# Pairing a minibinder with a strand of a heavy-metal-associated domain

Let's begin with a leucine on an exposed strand of our target. It offers a binder two things at once: a backbone to hydrogen-bond with and a hydrophobic side chain to cover. It belongs to a heavy-metal-associated domain-containing protein from Glycomyces.

Here is the target: MIVVDYSLVAFRLTALDAGTCAHCVARLRERLLGVVGVMNVDVTPARGQVHVLVDALHVAESVADELWEAGWERTPECSGPPAMAG

And here is our starting minibinder, 66 residues long: EMERYVLHLSEDGITFNGYALPEFKDAAEEILNSDLSSDEIFEILKPLADEAEEYFEKNGLKFKEA

Co-folded model of the target and the binder:
Amino acid sequence: MIVVDYSLVAFRLTALDAGTCAHCVARLRERLLGVVGVMNVDVTPARGQVHVLVDALHVAESVADELWEAGWERTPECSGPPAMAG
Amino acid sequence: EMERYVLHLSEDGITFNGYALPEFKDAAEEILNSDLSSDEIFEILKPLADEAEEYFEKNGLKFKEA
């Protein structure tokens, strides 16, 4: 069944930047793709940005919760020294 | 810190954080009438969300949710 009501959720994460390790970025993308209702994810570390396509508005809250659990709101799990030092 | 913006596509057009964007209504109609895959819709919505985000920040409209 095709869902015609899509939402794009855009996050700006201060802990995400061009210095974020590629493994952390890949893990973030995979974690978000695993959330029920997420159709696609695009992570742009240079802009501190995550785009998530969801099939229901309430999924946006699940995505935010997943970012909280991964520590991206405060500090990513792979929080080694940032290459660019913020 | 984590700032979140939601661009919602429906048959009524596009809203950004609940704020209607009538200038994007033609784009919404094209998307809904074109039988696009979710990946194609994603490519179209990403730049629209970026444009809306910049517009709202520039004009201080971060929040007018109904």
């Amino acid at each position: 069944m095709i869902v015609v009501d899509y939402s794009l959720v855009a996050f700006r994460l201060t802990a995400l930047d061009a210095g974020t390790c590629a493994h952390c970025v890949a893990r973030l993308r995979e974690r978000l793709l695993g959330v029920v209702g997420v159709m696609n994810v695009d992570v742009t570390p240079a802009r501190g940005q995550v785009h998530v396509l969801v099939d229901a508005l309430h999924v946006a809250e699940s995505v935010a919760d997943e970012l909280w659990e991964a520590g991206w709101e405060r500090t990513p799990e792979c929080s080694g020294p940032p290459a660019m030092a913020g | 810190e984590m700032e979140r913006y939601v661009l919602h596509l429906s048959e009524d057009g596009i809203t950004f954080n609940g704020y209607a964007l009538p200038e994007f209504k033609d784009a919404a109609e094209e998307i809904l009438n074109s039988d696009l895959s979710s990946d194609e819709i994603f490519e179209i919505l990403k730049p629209l969300a970026d444009e809306a985000e910049e517009y709202f920040e520039k004009n201080g409209l971060k929040f007018k949710e109904a």

Every structure and outcome I describe is computed, with nothing measured.

In the starting model, the binder's first strand pairs with the target's backbone from Tyr6 to Thr14. Its second helix lies across the neighbouring sheet, where binder Phe42 and Leu45 cover our leucine, target Leu8.

Each design makes several swaps in the parent sequence, meaning the best so far. I always flag target residues; all others are the binder's.

## Design 1

Against the target, the design with Tyr5 to Met, Val6 to Phe, Ile41 to Leu and Glu53 to Tyr is predicted to perform worse than the parent sequence. Phe6 reaches target Val9, Leu57 and Ala60, but Tyr53 gives up a salt bridge to target Arg12. Arg4 also leaves target Val9, and Ser38 leaves target Tyr6. Perhaps the new packing displaces the old. We keep the starting sequence.

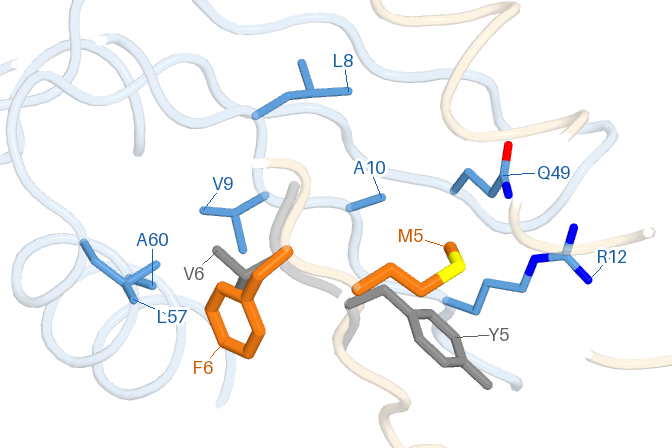
Val6 to Phe and Tyr5 to Met near target Val9, Ala10, Leu57 and Ala60, with old side chains gray, new ones orange and target residues blue. In every panel, a dashed line is a polar contact in that particular model; the text goes by what most predictions agree on, which may be fewer bonds.

## Design 2

Consider Glu1 to Ile, Glu3 to Phe, Tyr5 to Phe and Glu53 to His, which together tend to leave predicted binding alone. Positions 1, 3 and 5 keep their backbone hydrogen bonds, which need no particular side chain. His53 rests against target Arg12 in place of the salt bridge. The parent sequence stays.

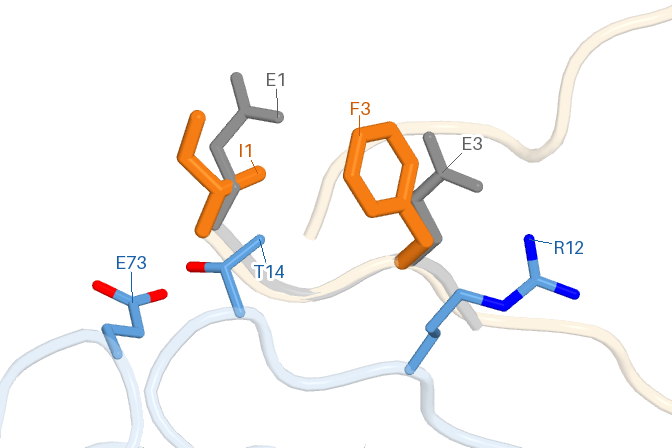
Glu1 to Ile and Glu3 to Phe beside target Arg12, Thr14 and Glu73.

## Design 3

If the binder takes on Glu1 to Ser, Glu3 to Thr and Asp39 to Asn, its engagement with the target is predicted to be enhanced. Three acids become neutral, yet the backbone bonds persist, and Asn39 hydrogen-bonds to target Asn40 just as aspartate does. The contacts don't explain the gain. This becomes the parent sequence.

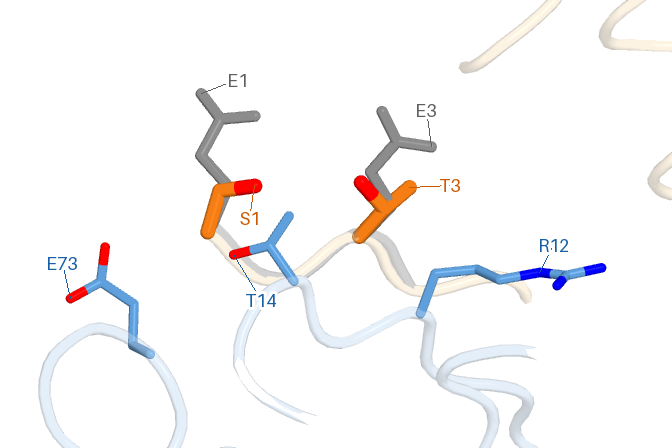
Glu1 to Ser and Glu3 to Thr beside target Arg12, Thr14 and Glu73.

## Design 4

With Ser38 to Asn, Glu53 to Ala and Glu54 to Lys, the modelled binder performs on par with the parent sequence. Asn38 keeps target Met39 but loses target Tyr6. Ala53 cannot form a salt bridge with target Arg12, but Glu57 takes that over, which may compensate. Nothing carries forward.

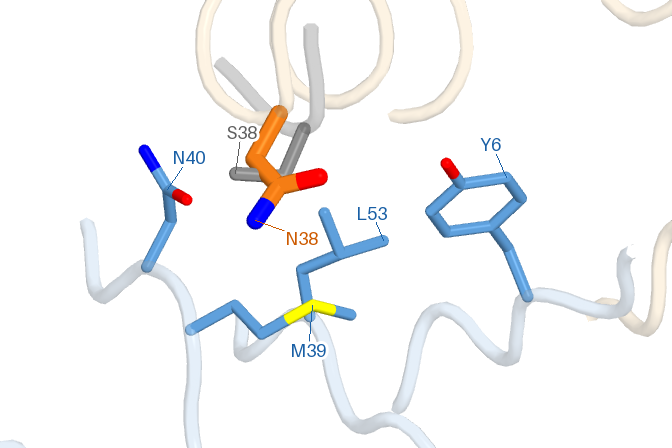
Ser38 to Asn near target Tyr6, Met39 and Asn40.

## Design 5

Consider Leu7 to Phe, Phe42 to His and Ala49 to Val, which tend to worsen predicted binding. Phe42 spans target Leu8, Asn40 through Asp42, and His51 through Leu53. The smaller, more polar histidine retains only target Leu8 and His51. The binder shifts, and Leu45 comes off target Leu8. That suggests a lost anchor, though the other swaps may contribute. We keep the parent sequence.

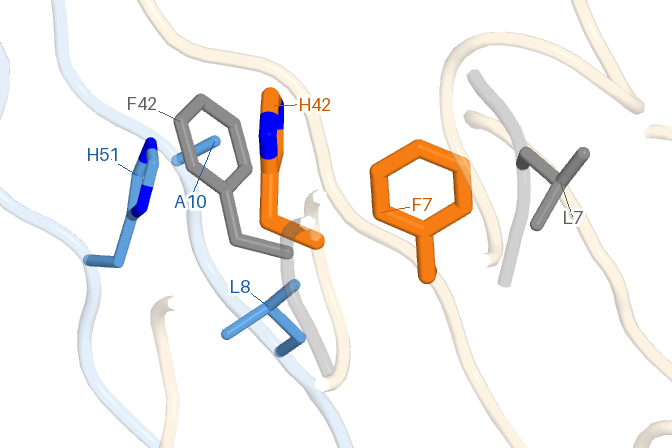
Phe42 to His and Leu7 to Phe near target Leu8, Ala10 and His51, with the old binder laid onto the new pose.

## Design 6

If the binder takes on Ser1 to Met, Leu45 to His and Asp50 to Thr, its engagement is expected to be severely impaired. Thr50 loses aspartate's salt bridge to target Arg47 and hydrogen bonds to target Gln49 and His51. His45 still meets target Leu8, but a polar ring probably suits it poorly. Met1 adds contact with target Thr14, without rescuing the design.

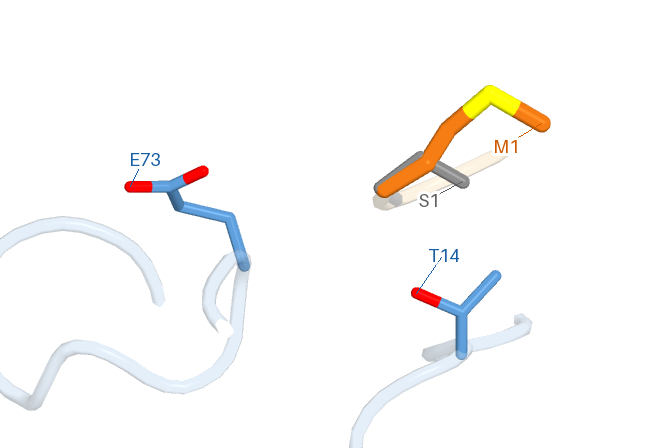
Ser1 to Met beside target Thr14 and Glu73.

## Design 7

Against the target, the design with Met2 to Val, Arg4 to Tyr and Lys46 to Val is predicted to do worse than the parent sequence. Valine lacks methionine's reach to target Ala64 and Leu67. Two of the parent's salt bridges also go, from Arg4 to target Glu61 and from Lys46 to target Asp42. Any of these losses could matter, and we keep none of the swaps.

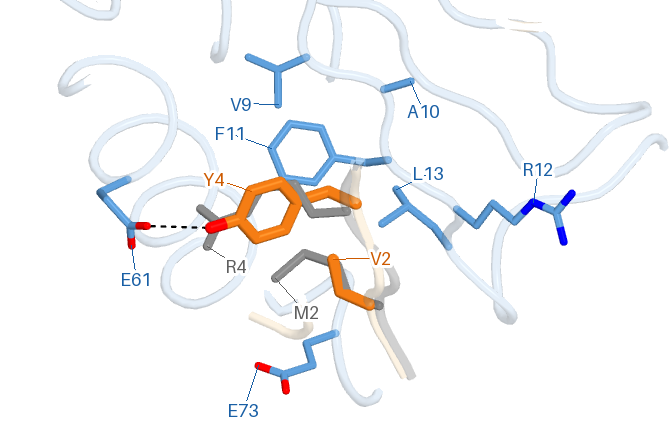
Met2 to Val and Arg4 to Tyr near target Val9, Phe11, Leu13 and Glu61.

## Design 8

Now consider Ser1 to Met, Glu11 to Asp and Leu45 to Ile, which tend to weaken computed binding. Met1 keeps the backbone bonds, Asp11 only grazes target Val3, and Ile45 still covers target Leu8. However, Phe42 loses target Val52, and Asp50 its hydrogen bond to target Gln49. Isoleucine's different branching might nudge the helix. The parent sequence stands.

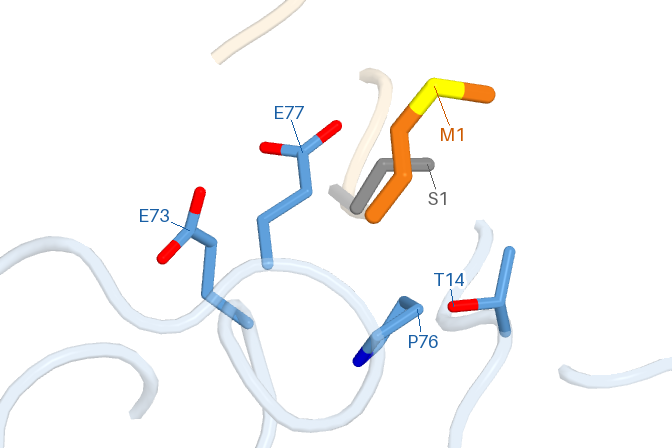
Ser1 to Met near target Thr14, Glu73, Pro76 and Glu77.

## Design 9

Give the binder Leu9 to Glu, Glu53 to Met and Glu54 to Ala, and its predicted engagement is greatly impaired. In the parent sequence, Leu9 pairs with the backbone of target Tyr6, and Glu53 bridges to target Arg12. This design cannot be placed reliably, so we have no new contacts to read. A charge at position 9 may unsettle the strand.

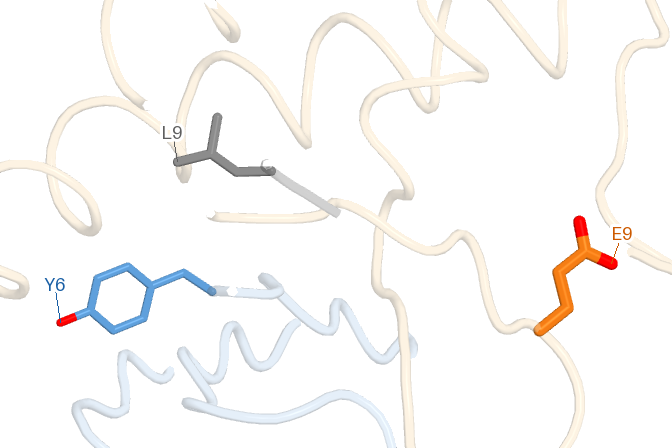
Leu9 to Glu beside target Tyr6, with the variant laid onto the earlier design's pose.

## Design 10

With Leu7 to Pro, His8 to Phe and Glu53 to Ala, the binder is predicted to perform far worse than the parent sequence. No trustworthy arrangement emerges. Proline lacks the amide hydrogen that Leu7 can offer when pairing with target Leu8, and phenylalanine cannot reproduce histidine's hydrogen bond to target Ser7. Broken strand pairing is a plausible cause.

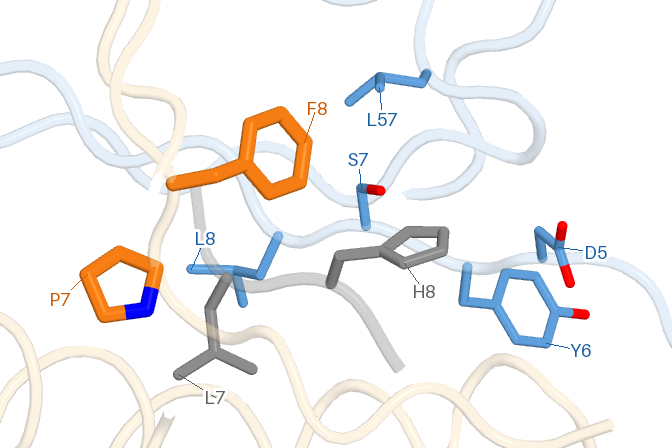
His8 to Phe and Leu7 to Pro near target Asp5, Ser7 and Leu8, laid onto the earlier design's pose.

## Design 11

Consider Ser1 to Lys, Leu45 to Pro and Glu54 to Met, which sharply worsen predicted binding. Again the binder's placement is uncertain. Leu45 covers target Leu8 from within a helix, so I suspect proline both removes that packing and distorts the helix. The parent sequence is unchanged.

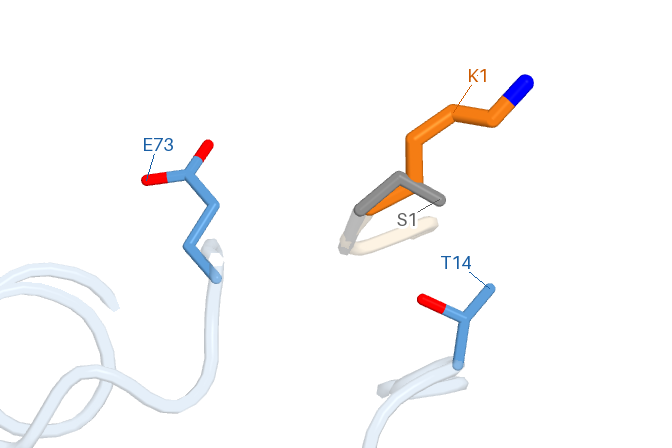
Ser1 to Lys beside target Thr14 and Glu73.

## Design 12

If the binder takes on Val6 to Phe, Leu45 to Glu and Asp50 to Asn, its engagement is expected to suffer badly. Glu45 puts a charge against hydrophobic target Leu8, which is probably costly. Asn50 holds target Gln49 but loses target Arg47 and His51. Phe6 again gains packing, while nearby Leu9 loses its backbone bond to target Tyr6. We set this design aside.

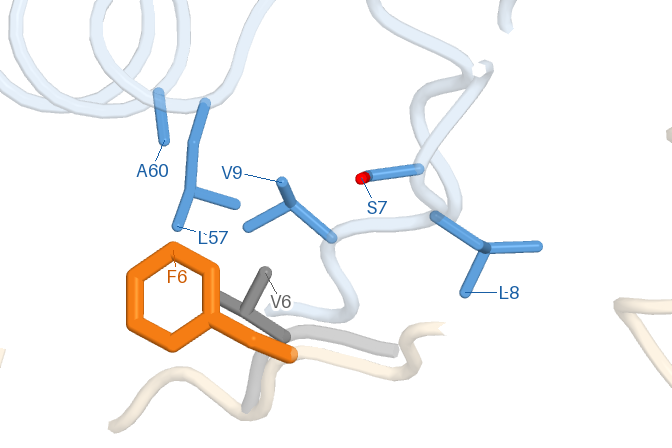
Val6 to Phe near target Val9, Leu57 and Ala60.

## Design 13

Against the target, the design with Ser1 to Arg, Met2 to Leu, Glu11 to Asp and Glu54 to Met is computed to fare worse than the parent sequence. Arg1 loses the backbone bonds to target Thr14 and Glu73, and Leu2 misses target Ala64 and Glu73. Positions 11 and 54 make no lasting contact, so a loosened strand tip seems the likelier cause.

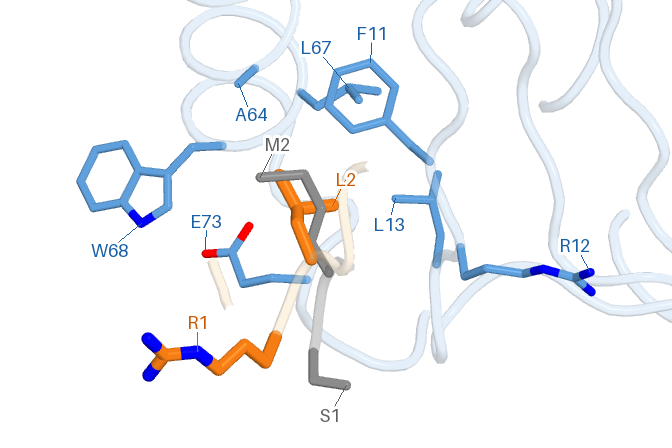
Met2 to Leu and Ser1 to Arg near target Phe11, Leu13, Ala64, Leu67 and Glu73.

## Design 14

Consider Arg4 to Tyr, Ser38 to Pro and Pro47 to Val, which tend to improve predicted binding. Tyr4 trades the salt bridge with target Glu61 for packing against target Ala64, while keeping target Val9 and Phe11. Pro38 retains target Tyr6 and Met39, and Val47 stays off the interface. Proline generally suits a helix's start better than its middle, so the fold may benefit. Although Asp50 loses its hydrogen bonds to target Gln49 and His51, this becomes the parent sequence.

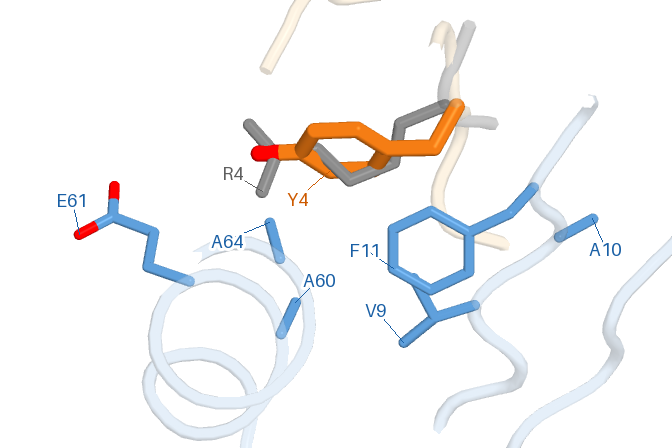
Arg4 to Tyr near target Val9, Phe11, Glu61 and Ala64.

## Design 15

If the binder takes on Val6 to Ile, His8 to Arg and Phe63 to Trp, its modelled engagement is preserved. Ile6 settles against target Leu57 and Ala60, which valine only brushes. Arg8 forms a salt bridge with target Asp5, and Trp63 reaches target Arg12. Losing the His8 hydrogen bond to target Ser7 and the Tyr4 contact with target Ala64 may offset these gains. The parent sequence stays.

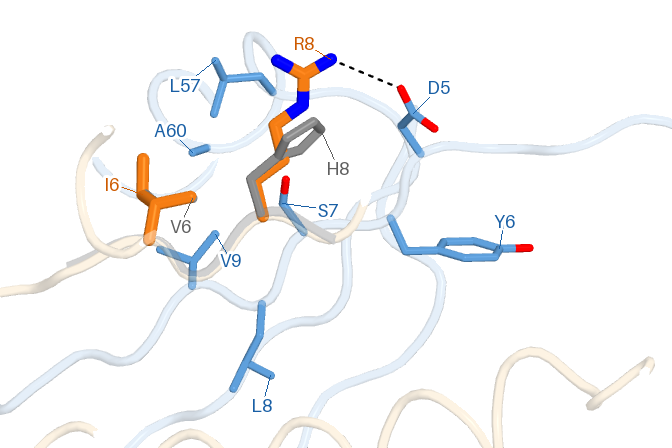
Val6 to Ile and His8 to Arg near target Asp5, Ser7, Leu57 and Ala60.

## Design 16

With His8 to Arg, Glu29 to Asp and Glu43 to Lys, predicted performance is on par with the parent sequence. Only position 8 touches the target, exchanging contacts with target Ser7 and Leu57 for the salt bridge to target Asp5. It looks like an even trade, and nothing carries forward.

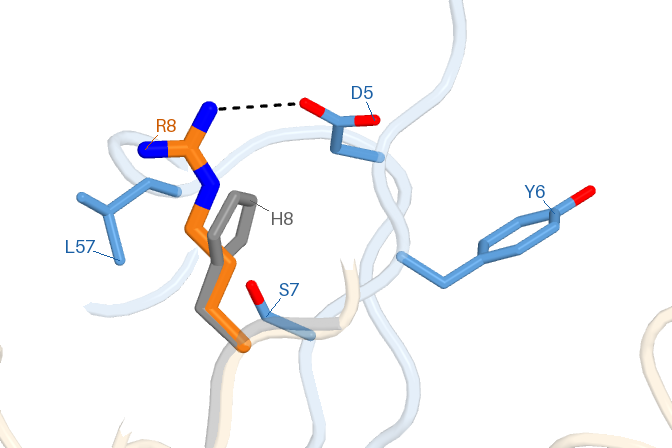
His8 to Arg near target Asp5, Ser7 and Leu57.

## Design 17

Consider Val6 to Ile, His8 to Arg, Phe56 to Ala and Phe63 to Trp, which together tend to improve computed binding. Ile6, Arg8 and Trp63 make the contacts we see in design 15. Elsewhere, Tyr4 leaves target Val9, Lys46 leaves target Leu8, and Glu53 loses its salt bridge to target Arg12.

The only sequence difference from design 15 is Ala56, so it tips the balance in this background, despite making no lasting target contact. Perhaps removing a ring makes room for the larger Trp63. All four swaps enter the parent sequence.

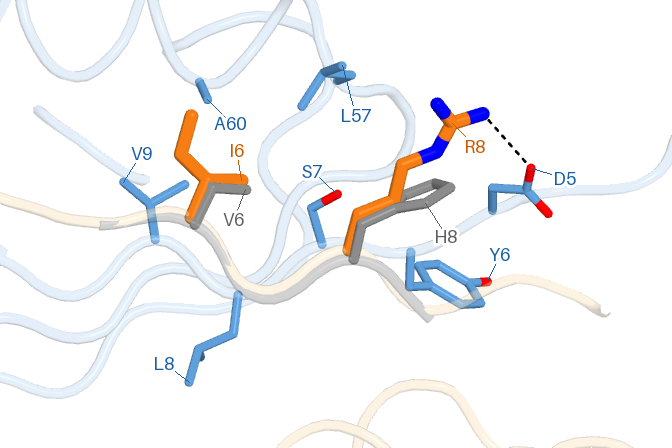
Val6 to Ile and His8 to Arg beside target Asp5, Val9, Leu57 and Ala60.

## Design 18

Give the binder Thr15 to Ser, Ala20 to Pro and Lys62 to Glu, and its engagement is expected to be preserved. These positions, in the second strand and in loops, lie off the interface before and after, which probably explains the tolerance. We keep the parent sequence.

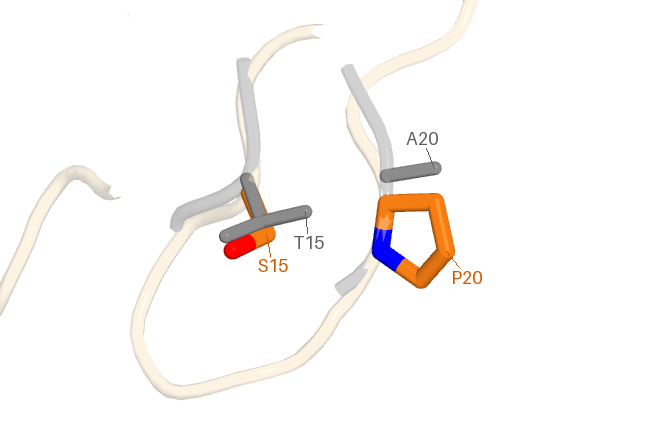
Thr15 to Ser and Ala20 to Pro, with no target residue close enough to draw.

## Design 19

Against the target, the design with Tyr4 to Lys, Leu9 to Phe, Leu45 to Tyr and Lys46 to Gln is predicted to perform far worse than the parent sequence. Lys4 loses target Ala64, Phe9 loses the backbone bond to target Tyr6, and Gln46 forfeits the salt bridge to target Asp42. Tyr45 touches more, spanning target Tyr6, Leu8 and Leu53, but its bulk may crowd its neighbours.

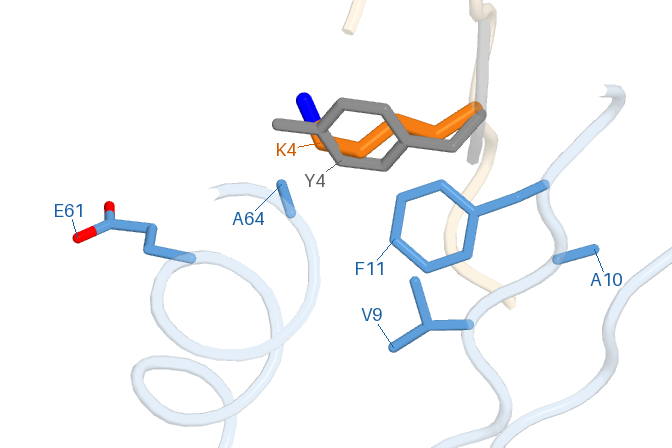
Tyr4 to Lys near target Phe11, Glu61 and Ala64.

## What this target wants

Our best is design 17, predicted to bind far better than the start: SMTYYILRLSEDGITFNGYALPEFKDAAEEILNSDLSPNEIFEILKVLADEAEEYAEKNGLKWKEA

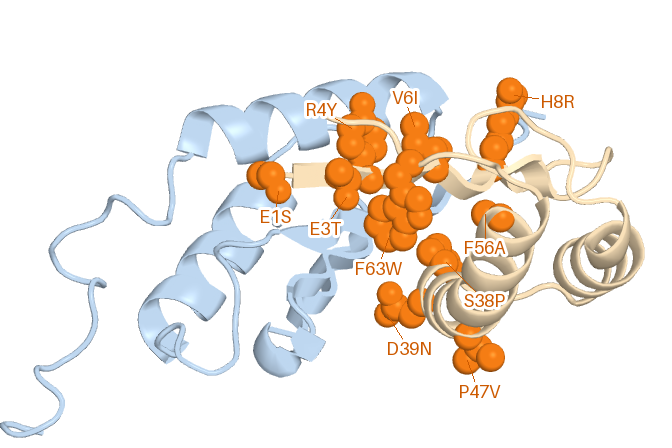
The final complex, with the target pale blue, the binder pale orange and side chains that differ from the start as orange spheres.

The predictions favor an unbroken strand, with binder positions 1, 3, 5, 7 and 9 pairing through their backbones with target Thr14, Arg12, Ala10, Leu8 and Tyr6. Between them, they favor hydrophobic side chains reaching toward the target's helix: long methionine at 2, aromatic tyrosine at 4, and valine or isoleucine at 6. Position 8 accepts histidine or arginine beside target Asp5.

On the binder's helix, they favor Phe42 spread across the sheet, Leu45 over target Leu8, and positive Lys46 beside target Asp42. The Glu53 salt bridge appears dispensable, while Ala56 shows that a position off the interface can matter.

They disfavor proline within the paired strand or at 45, and every design replacing Met2, Leu9, Phe42, Leu45, Lys46 or Asp50 fares worse. Those swaps come in groups, so individual blame remains an inference. Overall, the predictions favor protecting the strand pairing and the snug hydrophobic cover over the leucine where we began.